A nanobody against a bacterial PIN-family protein

The target, a putative toxin component of a toxin-antitoxin system, has this sequence: MRVERVVVDTNVLISAALRPKGPPRAVIDSIRTANGVLLFSNDSFNELQSRLLRAKFDRYVGREGRVLYLVQIKAVSEWVSITGAKLGCRDRDDDKILETALMGDADCLVTGDQDLLEMSSLSGIPILNPAAFLELHSPA

The starting nanobody, numbered sequentially along its chain, is: QVQLQESGGGLVQAGGSLRLSCAASGNISSITSMGWYRQAPGKEREFVAAIFGEDLTIYADSVKGRFTISRDNAKNTVYLQMNSLKPEDTAVYYCASRFRLYWGQGTQVTVSS

This is the structural model for those sequences.
């Protein structure tokens, strides 16, 4: 694949920011190395920003470092317009992430959420945990 | 390499109905989504409706309840049934696949009052 279009859920993005090693961080690094893009709606990026800048994360990574991470994420991001369609999830925020993948023509969705992972795919878009994403998109 | 061909546009009175078709050809096995956009003169192109896989559909708020998108995989064709048409629906309607990769030439829909 020449260009990787990926939706990564907020929890995975936060984990990547707070832990410099591990599958979540490796996912972000893999996408950047492949010249891929991260797909966001305005709502999903605002959620990431607001959650990542909470003071409770000061003990893991300083605020300046978390701001730098957001700048780096934004540099490889593409905004996707969504309609707010109801897609049947128990959590309406999951509907927005799924719609972002659909409307953004995503190649995959990366999440740790077991409810989403049990779907395996949505309309041909694979739903992967970070380790599965790395297995498909990075040499071992 | 996907080619998309729209048909079914025309002139119709307000309150009327029209059915647009979009036939796909070429490497159609790579098509997972198809949709409709429209552009009125002097305005930006806007999303109308899309179908993903077999029957998952998404509509713009301005057309919900009036327009229906459907797909015939045997004919590799997507349809847009437009009911209760309004002058505001007047535009060139474009079929698209993968939303940004493949576009048709467009078909004119004109709704007279």
């Amino acid at each position: 694949m020449r260009v990787e279009r990926v939706v990564v859920d907020t929890n995975v993005l936060i984990s990547a920011a707070l832990r410099p090693k591990g599958p979540p961080r490796a996912v972000i690094d893999s996408i950047r190395t492949a010249n891929g893009v991260l797909l966001f709606s305005n709502d999903s990026f605002n959620e990431l920003q607001s959650r990542l800048l909470r003071a409770k994360f000061d003990r893991y990574v300083g605020r300046e470092g978390r701001v730098l991470y957001l700048v780096q994420i934004k540099a490889v991001s593409e905004w996707v317009s969504i309609t707010g369609a109801k897609l049947g999830c128990r959590d309406r925020d999951d509907d927005k992430i799924l719609e972002t993948a659909l409307m953004g023509d995503a190649d995959c969705l990366v999440t740790g959420d077991q409810d989403l992972l049990e779907m395996s795919s949505l309309s041909g878009i694979p739903i992967l945990n970070p380790a599965a994403f790395l297995e498909l998109h990075s040499p071992a | 390499q996907v080619q998309l061909q729209e048909s079914g546009g025309g002139l119709v009175q307000a309150g009327g109905s029209l059915r647009l078709s979009c036939a796909a050809s070429g490497n159609i096995s790579s098509i997972t989504s198809m949709g409709w956009y429209r552009q009125a003169p002097g305005k930006e192109r806007e999303f109308v409706a899309a179908i993903f896989g077999e029957d998952l559909t998404i509509y713009a708020d301005s057309v919900k309840g009036r327009f229906t998108i459907s797909r015939d995989n045997a004919k590799n064709t997507v349809y847009l049934q437009m009911n209760s048409l309004k002058p505001e629906d007047t535009a060139v309607y474009y079929c698209a696949s993968r939303f940004r990769l493949y576009w048709g030439q467009g078909t004119q829909v004109t709704v007279s009052s």

The site combines a helical stretch of the target (Glu99, Leu102, Met103) with loop residues including Thr83, Ala85, Asp105, Leu122 and Ser123. The binder covers its nonpolar part with framework Phe47, CDR2 residues Phe52, Leu56 and Ile58, and CDR3 residue Phe99. Also in CDR3, Arg98 and Arg100 form salt bridges to the target's Asp105 and Glu78. Every structure and outcome here is a computed prediction, with no measured affinity behind it. Each round alters the current lead, at first the starting design.

1. What does R98G do in CDR3? The predicted effect is strongly negative. The binder's Arg98 lies against the target's Asp105 and pairs with its charge, and glycine can do neither. The variant cannot be placed reliably on the target, so the change is dropped.

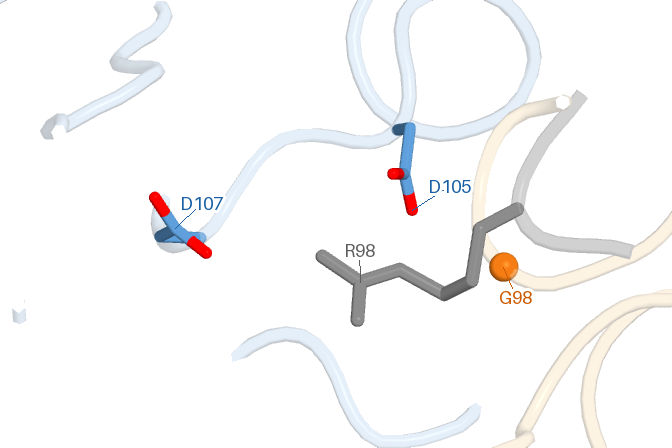
R98G overlaid on the lead's pose near Asp105 and Asp107, with the old side chain gray, the new one orange and target residues blue. Here and below, any dashes link polar atoms that lie close in one sampled model; the description keeps to bonds found in a majority of the models.

2. How does F52H+I58A fare in CDR2? It scores far below the current lead, with no dependable binding mode. The binder's Phe52 covers the target's Leu102 and Met103, while Ile58 spans Thr83, Ala85, Glu99 and Met103. A more polar ring and a shorter side chain probably weaken this hydrophobic cover, though the pair cannot separate their effects.

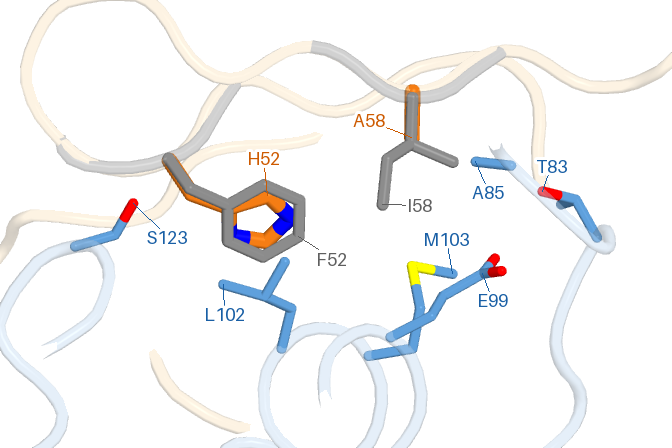
F52H+I58A overlaid on the lead's pose beside target Thr83, Ala85, Leu102 and Met103.

3. And F52L, which keeps the position nonpolar? Predicted affinity is much lower, and the placement is uncertain. Leucine lacks phenylalanine's broad, flat face, which suggests that the target's Leu102 and Met103 call for a particular shape as well as hydrophobicity.

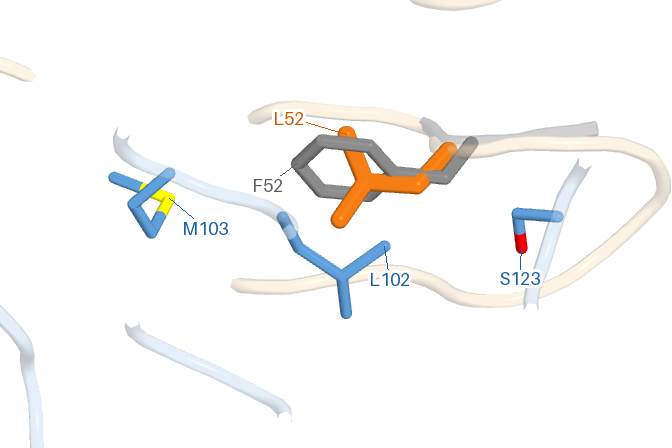
F52L overlaid on the lead's pose next to target Leu102, Met103 and Ser123.

4. What comes of I58L+R98Y+F99L? The combination is expected to hurt badly. It shifts the branch point of the binder's Ile58, removes the charge facing the target's Asp105, and takes the Phe99 ring away from Met103. No trustworthy complex emerges, and any of these could be responsible.

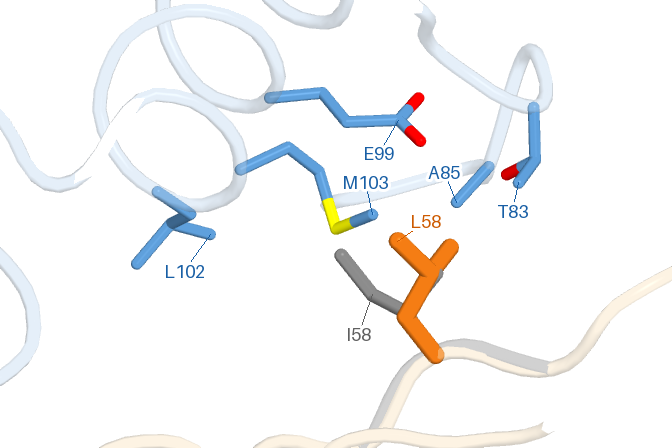
I58L overlaid on the lead's pose among target Thr83, Ala85, Glu99 and Met103.

5. Where does F52Y+R100V land? It scores far below the current lead, without a settled position. Tyrosine adds a hydroxyl to the ring facing the target's Leu102 and Met103, which may be costly to bury. Valine gives up the Glu78 salt bridge but also ends a like-charge approach to the target's Arg5.

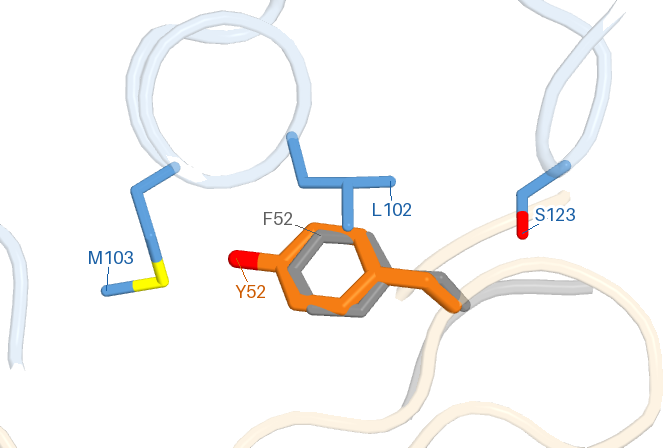
F52Y overlaid on the lead's pose by target Leu102 and Met103.

6. What about F52H by itself? The predicted effect is strongly negative, and the docking is again unreliable. Histidine's smaller, polar ring seems a poor partner for the target's Leu102 and Met103. This change could account for round 2 alone, leaving the effect of I58A unknown.

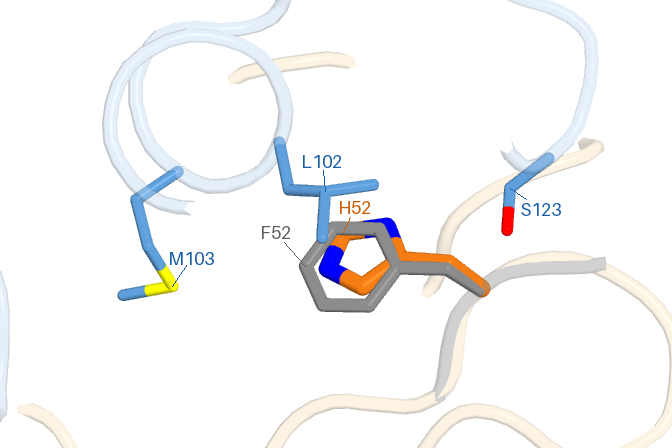
F52H overlaid on the lead's pose alongside target Leu102, Met103 and Ser123.

7. How does L56R+R98H+F99Y compare? Predicted affinity is far lower. A charge replaces the binder's leucine against the target's Leu102 and Leu122, a mostly neutral histidine replaces the partner of Asp105, and the ring on Met103 gains a hydroxyl. Each is a plausible liability, but no credible complex is available to distinguish them.

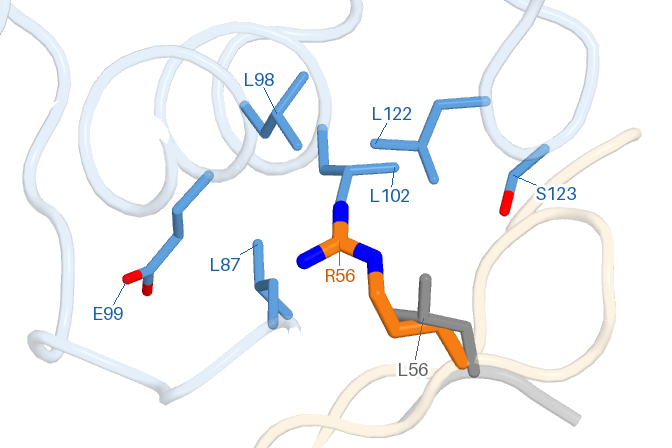
L56R overlaid on the lead's pose near target Leu87, Leu102 and Leu122.

8. What follows from F52Y+G53L+R100G? This set is expected to hurt greatly, and its binding mode is unresolved. Leucine adds bulk where the binder's Gly53 only grazes the target's Ser123, and Arg100 loses its side chain. As in round 5, positions 52 and 100 change together, so tyrosine is a suspect without being isolated.

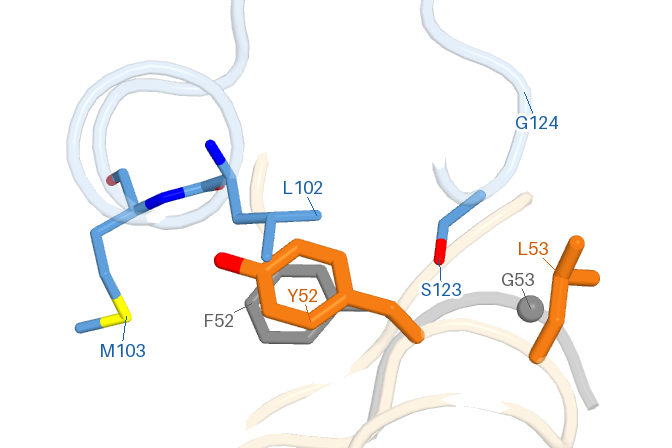
F52Y+G53L overlaid on the lead's pose facing target Leu102, Met103, Ser123 and Gly124.

9. What happens with R98K? It scores about level with the current lead, which stays. Lysine still rests against the target's Asp105, though without the salt bridge, and the backbone of the binder's Phe99 gains a hydrogen bond to that aspartate. The link from Arg100 to Glu78 disappears. A positive charge nearby may matter more than the exact pairing.

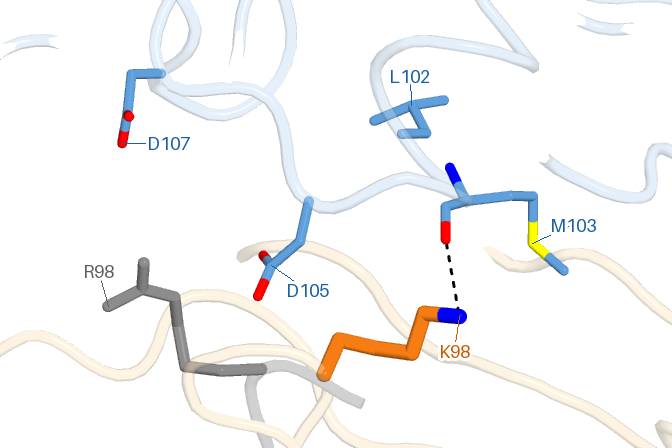
R98K with target Leu102, Met103, Asp105 and Asp107.

10. What does G53Q do in CDR2? Predicted affinity is higher, and the variant becomes the current lead. Where glycine only brushed the target's Ser123, glutamine nestles against it and a backbone hydrogen bond forms, probably securing this edge of the site. The gain comes although the binder's Arg98 nears the target's Arg2 and Arg100 loses Glu78, so that salt bridge looks dispensable.

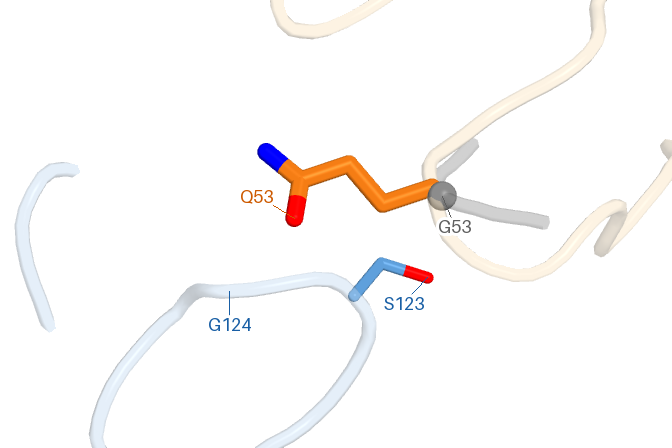
G53Q beside target Ser123 and Gly124.

11. With Gln53 in place, how does L56V+I58Y+R98Y do? The predicted effect is heavily negative, with no clear placement. Valine shortens the reach toward the target's Leu102 and Leu122, tyrosine may crowd Thr83 and Ala85, and Asp105 loses its positive partner. The blame cannot be divided.

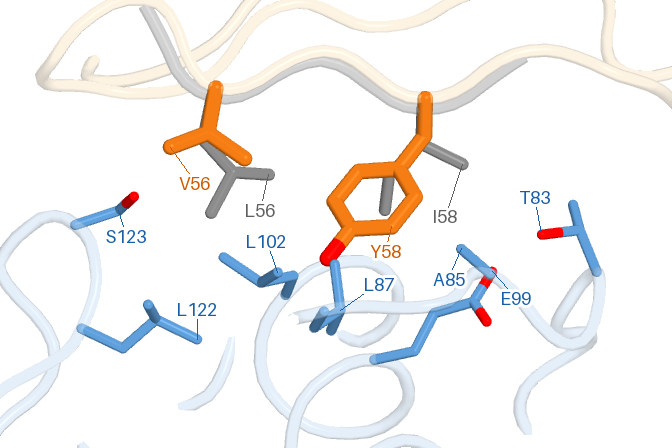
I58Y+L56V overlaid on the lead's pose near target Thr83, Ala85, Leu102 and Leu122.

12. And R98N alone? It scores far below the current lead, and its position on the target is doubtful. Asparagine removes the like charge near the target's Arg2, but it is short and neutral and cannot form a salt bridge with Asp105. That loss apparently dominates.

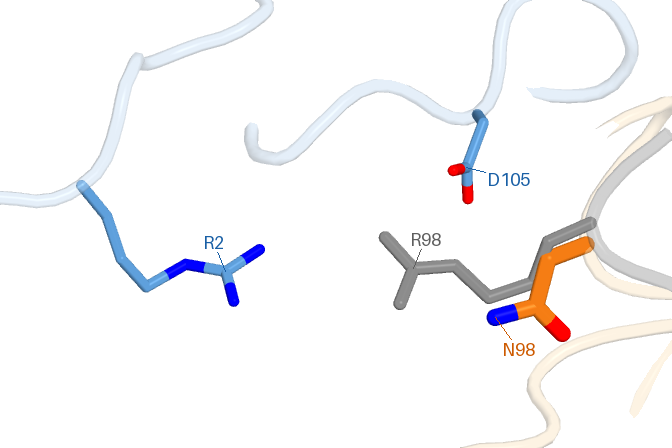
R98N overlaid on the lead's pose with target Arg2 and Asp105.

13. What does F52D+Y59W+R98P bring? Predicted affinity is much lower, and no convincing complex forms. Aspartate puts a charge against the target's Leu102 and Met103, while proline removes the partner of Asp105 and constrains CDR3. The binder's Tyr59 only skims Thr83, so little can be said about tryptophan there.

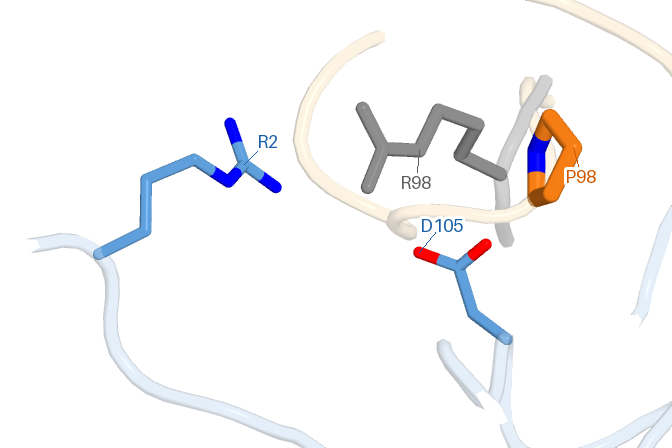
R98P overlaid on the lead's pose close to target Arg2 and Asp105.

14. What is the result of T32R+R98N+F99S? The predicted effect is positive, and all three changes enter the current lead. In CDR1, Thr32 had minimal contact with the target's Asp105, whereas Arg32 forms salt bridges with Asp105 and Asp107 and a hydrogen bond to the Asp105 backbone. Asn98 is now marginal, and Ser99 sits against Asp105 where Phe99 met Met103. Since R98N alone scores poorly, its companions must compensate, most plausibly because Arg32 supplies the missing charge from another loop.

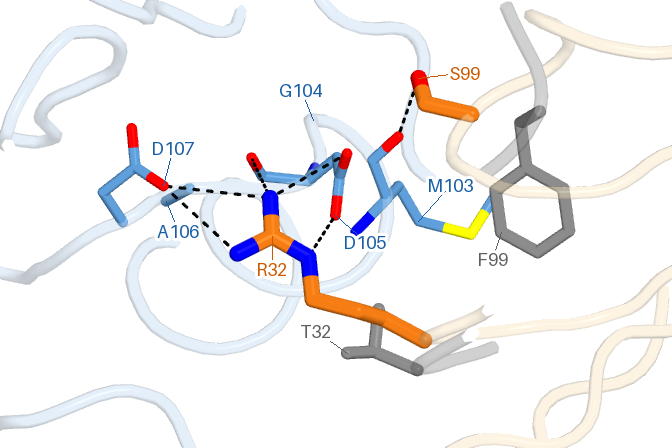
F99S+T32R along target Met103, Gly104, Asp105 and Asp107.

15. How does I58V fare on this background? It scores below the current lead and is set aside. Shorter by one carbon, valine keeps the target's Thr83 and Ala85 but no longer reaches Glu99 or Met103. The binder's Arg32 also loses its hydrogen bond to the Asp105 backbone. Isoleucine's length appears useful for spanning loop and helix.

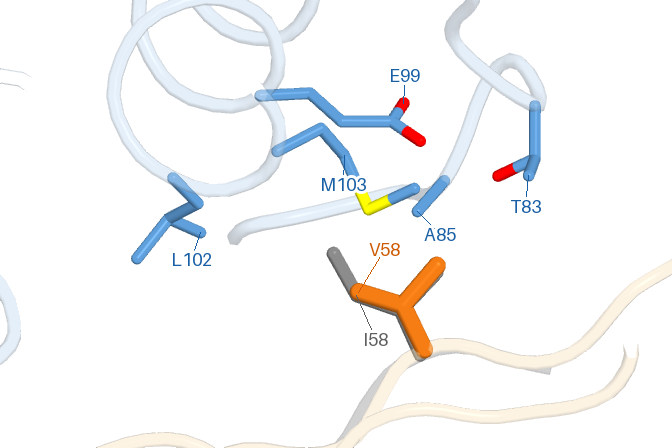
I58V among target Thr83, Ala85, Glu99 and Met103.

16. What about R32Q+Y59F+S99G? The trio is expected to hurt severely. Gln32 has only faint contact with the target's Asp105, losing both salt bridges and the hydrogen bond, and Gly99 merely brushes Met103 and Asp105. Phe59 stays as peripheral as tyrosine. The lost charge is the likeliest cause, though it is not tested alone.

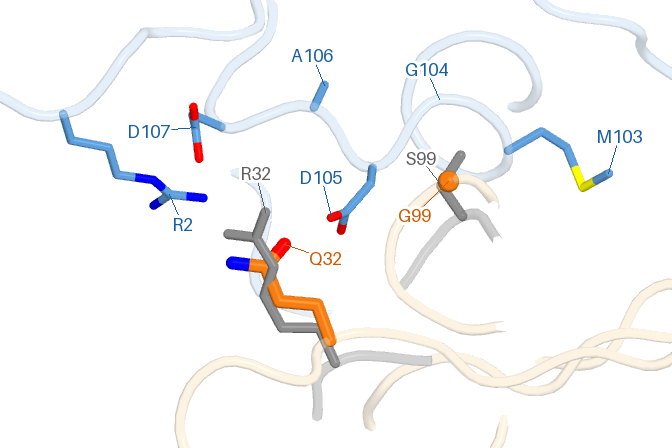
R32Q+S99G near target Arg2, Met103, Asp105 and Asp107.

17. Where does Q53R+L56I land? Predicted affinity is higher, and both changes join the current lead. Arg53 keeps glutamine's contact and backbone hydrogen bond with the target's Ser123. Ile56 gives up Leu87 and Leu102, keeps Leu122 and adds Ser123. The binder's Glu54 gains a hydrogen bond to the Ser123 backbone, and Ile58 reaches Leu102. A better-seated CDR2 may outweigh Arg32's loss of its hydrogen bond and its Asp107 bridge, but neither change can claim the credit alone.

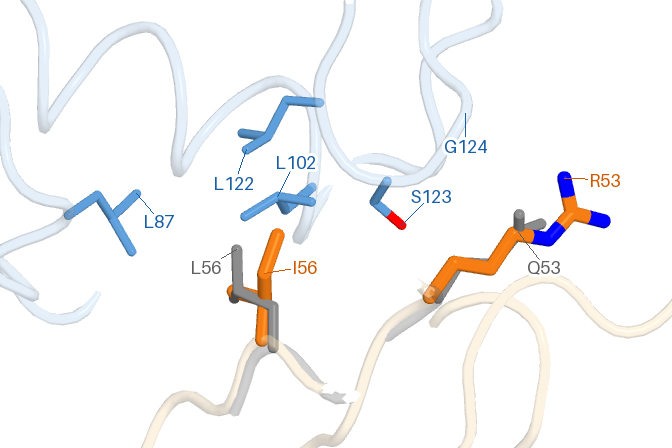
L56I+Q53R with target Leu87, Leu102, Leu122 and Ser123.

18. What does R53L+Y59L do? The predicted effect is negative, so the current lead stays. Leu53 preserves the interactions with the target's Ser123, and Leu59 grazes Thr83 as tyrosine did. Elsewhere the binder's Ile58 loses Leu102, while Arg32 moves clear of the target's Arg2. These contacts do not clearly explain the decline.

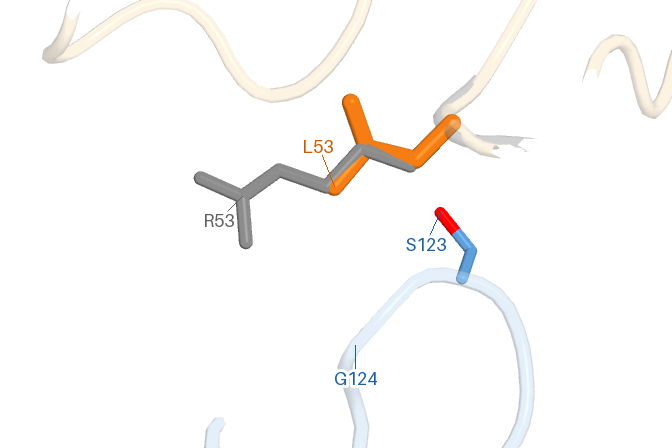
R53L next to target Ser123 and Gly124.

The best design comes from round 17 and carries T32R+G53R+L56I+R98N+F99S. It scores far above the start, with a confidently modelled interface: QVQLQESGGGLVQAGGSLRLSCAASGNISSIRSMGWYRQAPGKEREFVAAIFREDITIYADSVKGRFTISRDNAKNTVYLQMNSLKPEDTAVYYCASNSRLYWGQGTQVTVSS

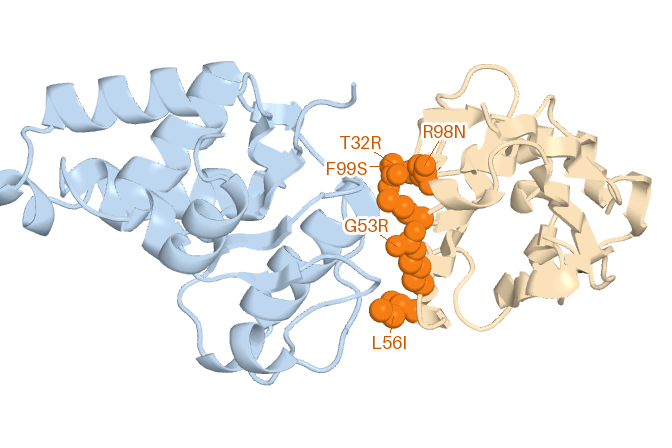
The final complex, with the target pale blue, the binder pale orange and side chains that differ from the start as orange spheres.

So what does this target want? The predictions favor a hydrophobic center, with the binder's Phe52 over the target's Leu102 and Met103, and Ile58 stretching from Thr83 and Ala85 to the helix. Phe47 covers Thr83 and Met103, though it is never varied.

On one flank, they favor a positive side chain near the target's Asp105. Arginine or lysine at binder position 98 serves, as does Arg32 alongside Asn98 and Ser99, with that serine hydrogen-bonded to the Met103 backbone in the final model. On the other flank, they favor hydrogen bonds and close contact around the target's Ser123, with glutamine or arginine at 53, Glu54 beside it, and leucine or isoleucine at 56 against Leu122. The predictions argue against replacing Phe52, shortening Ile58 or leaving Asp105 without a positive partner.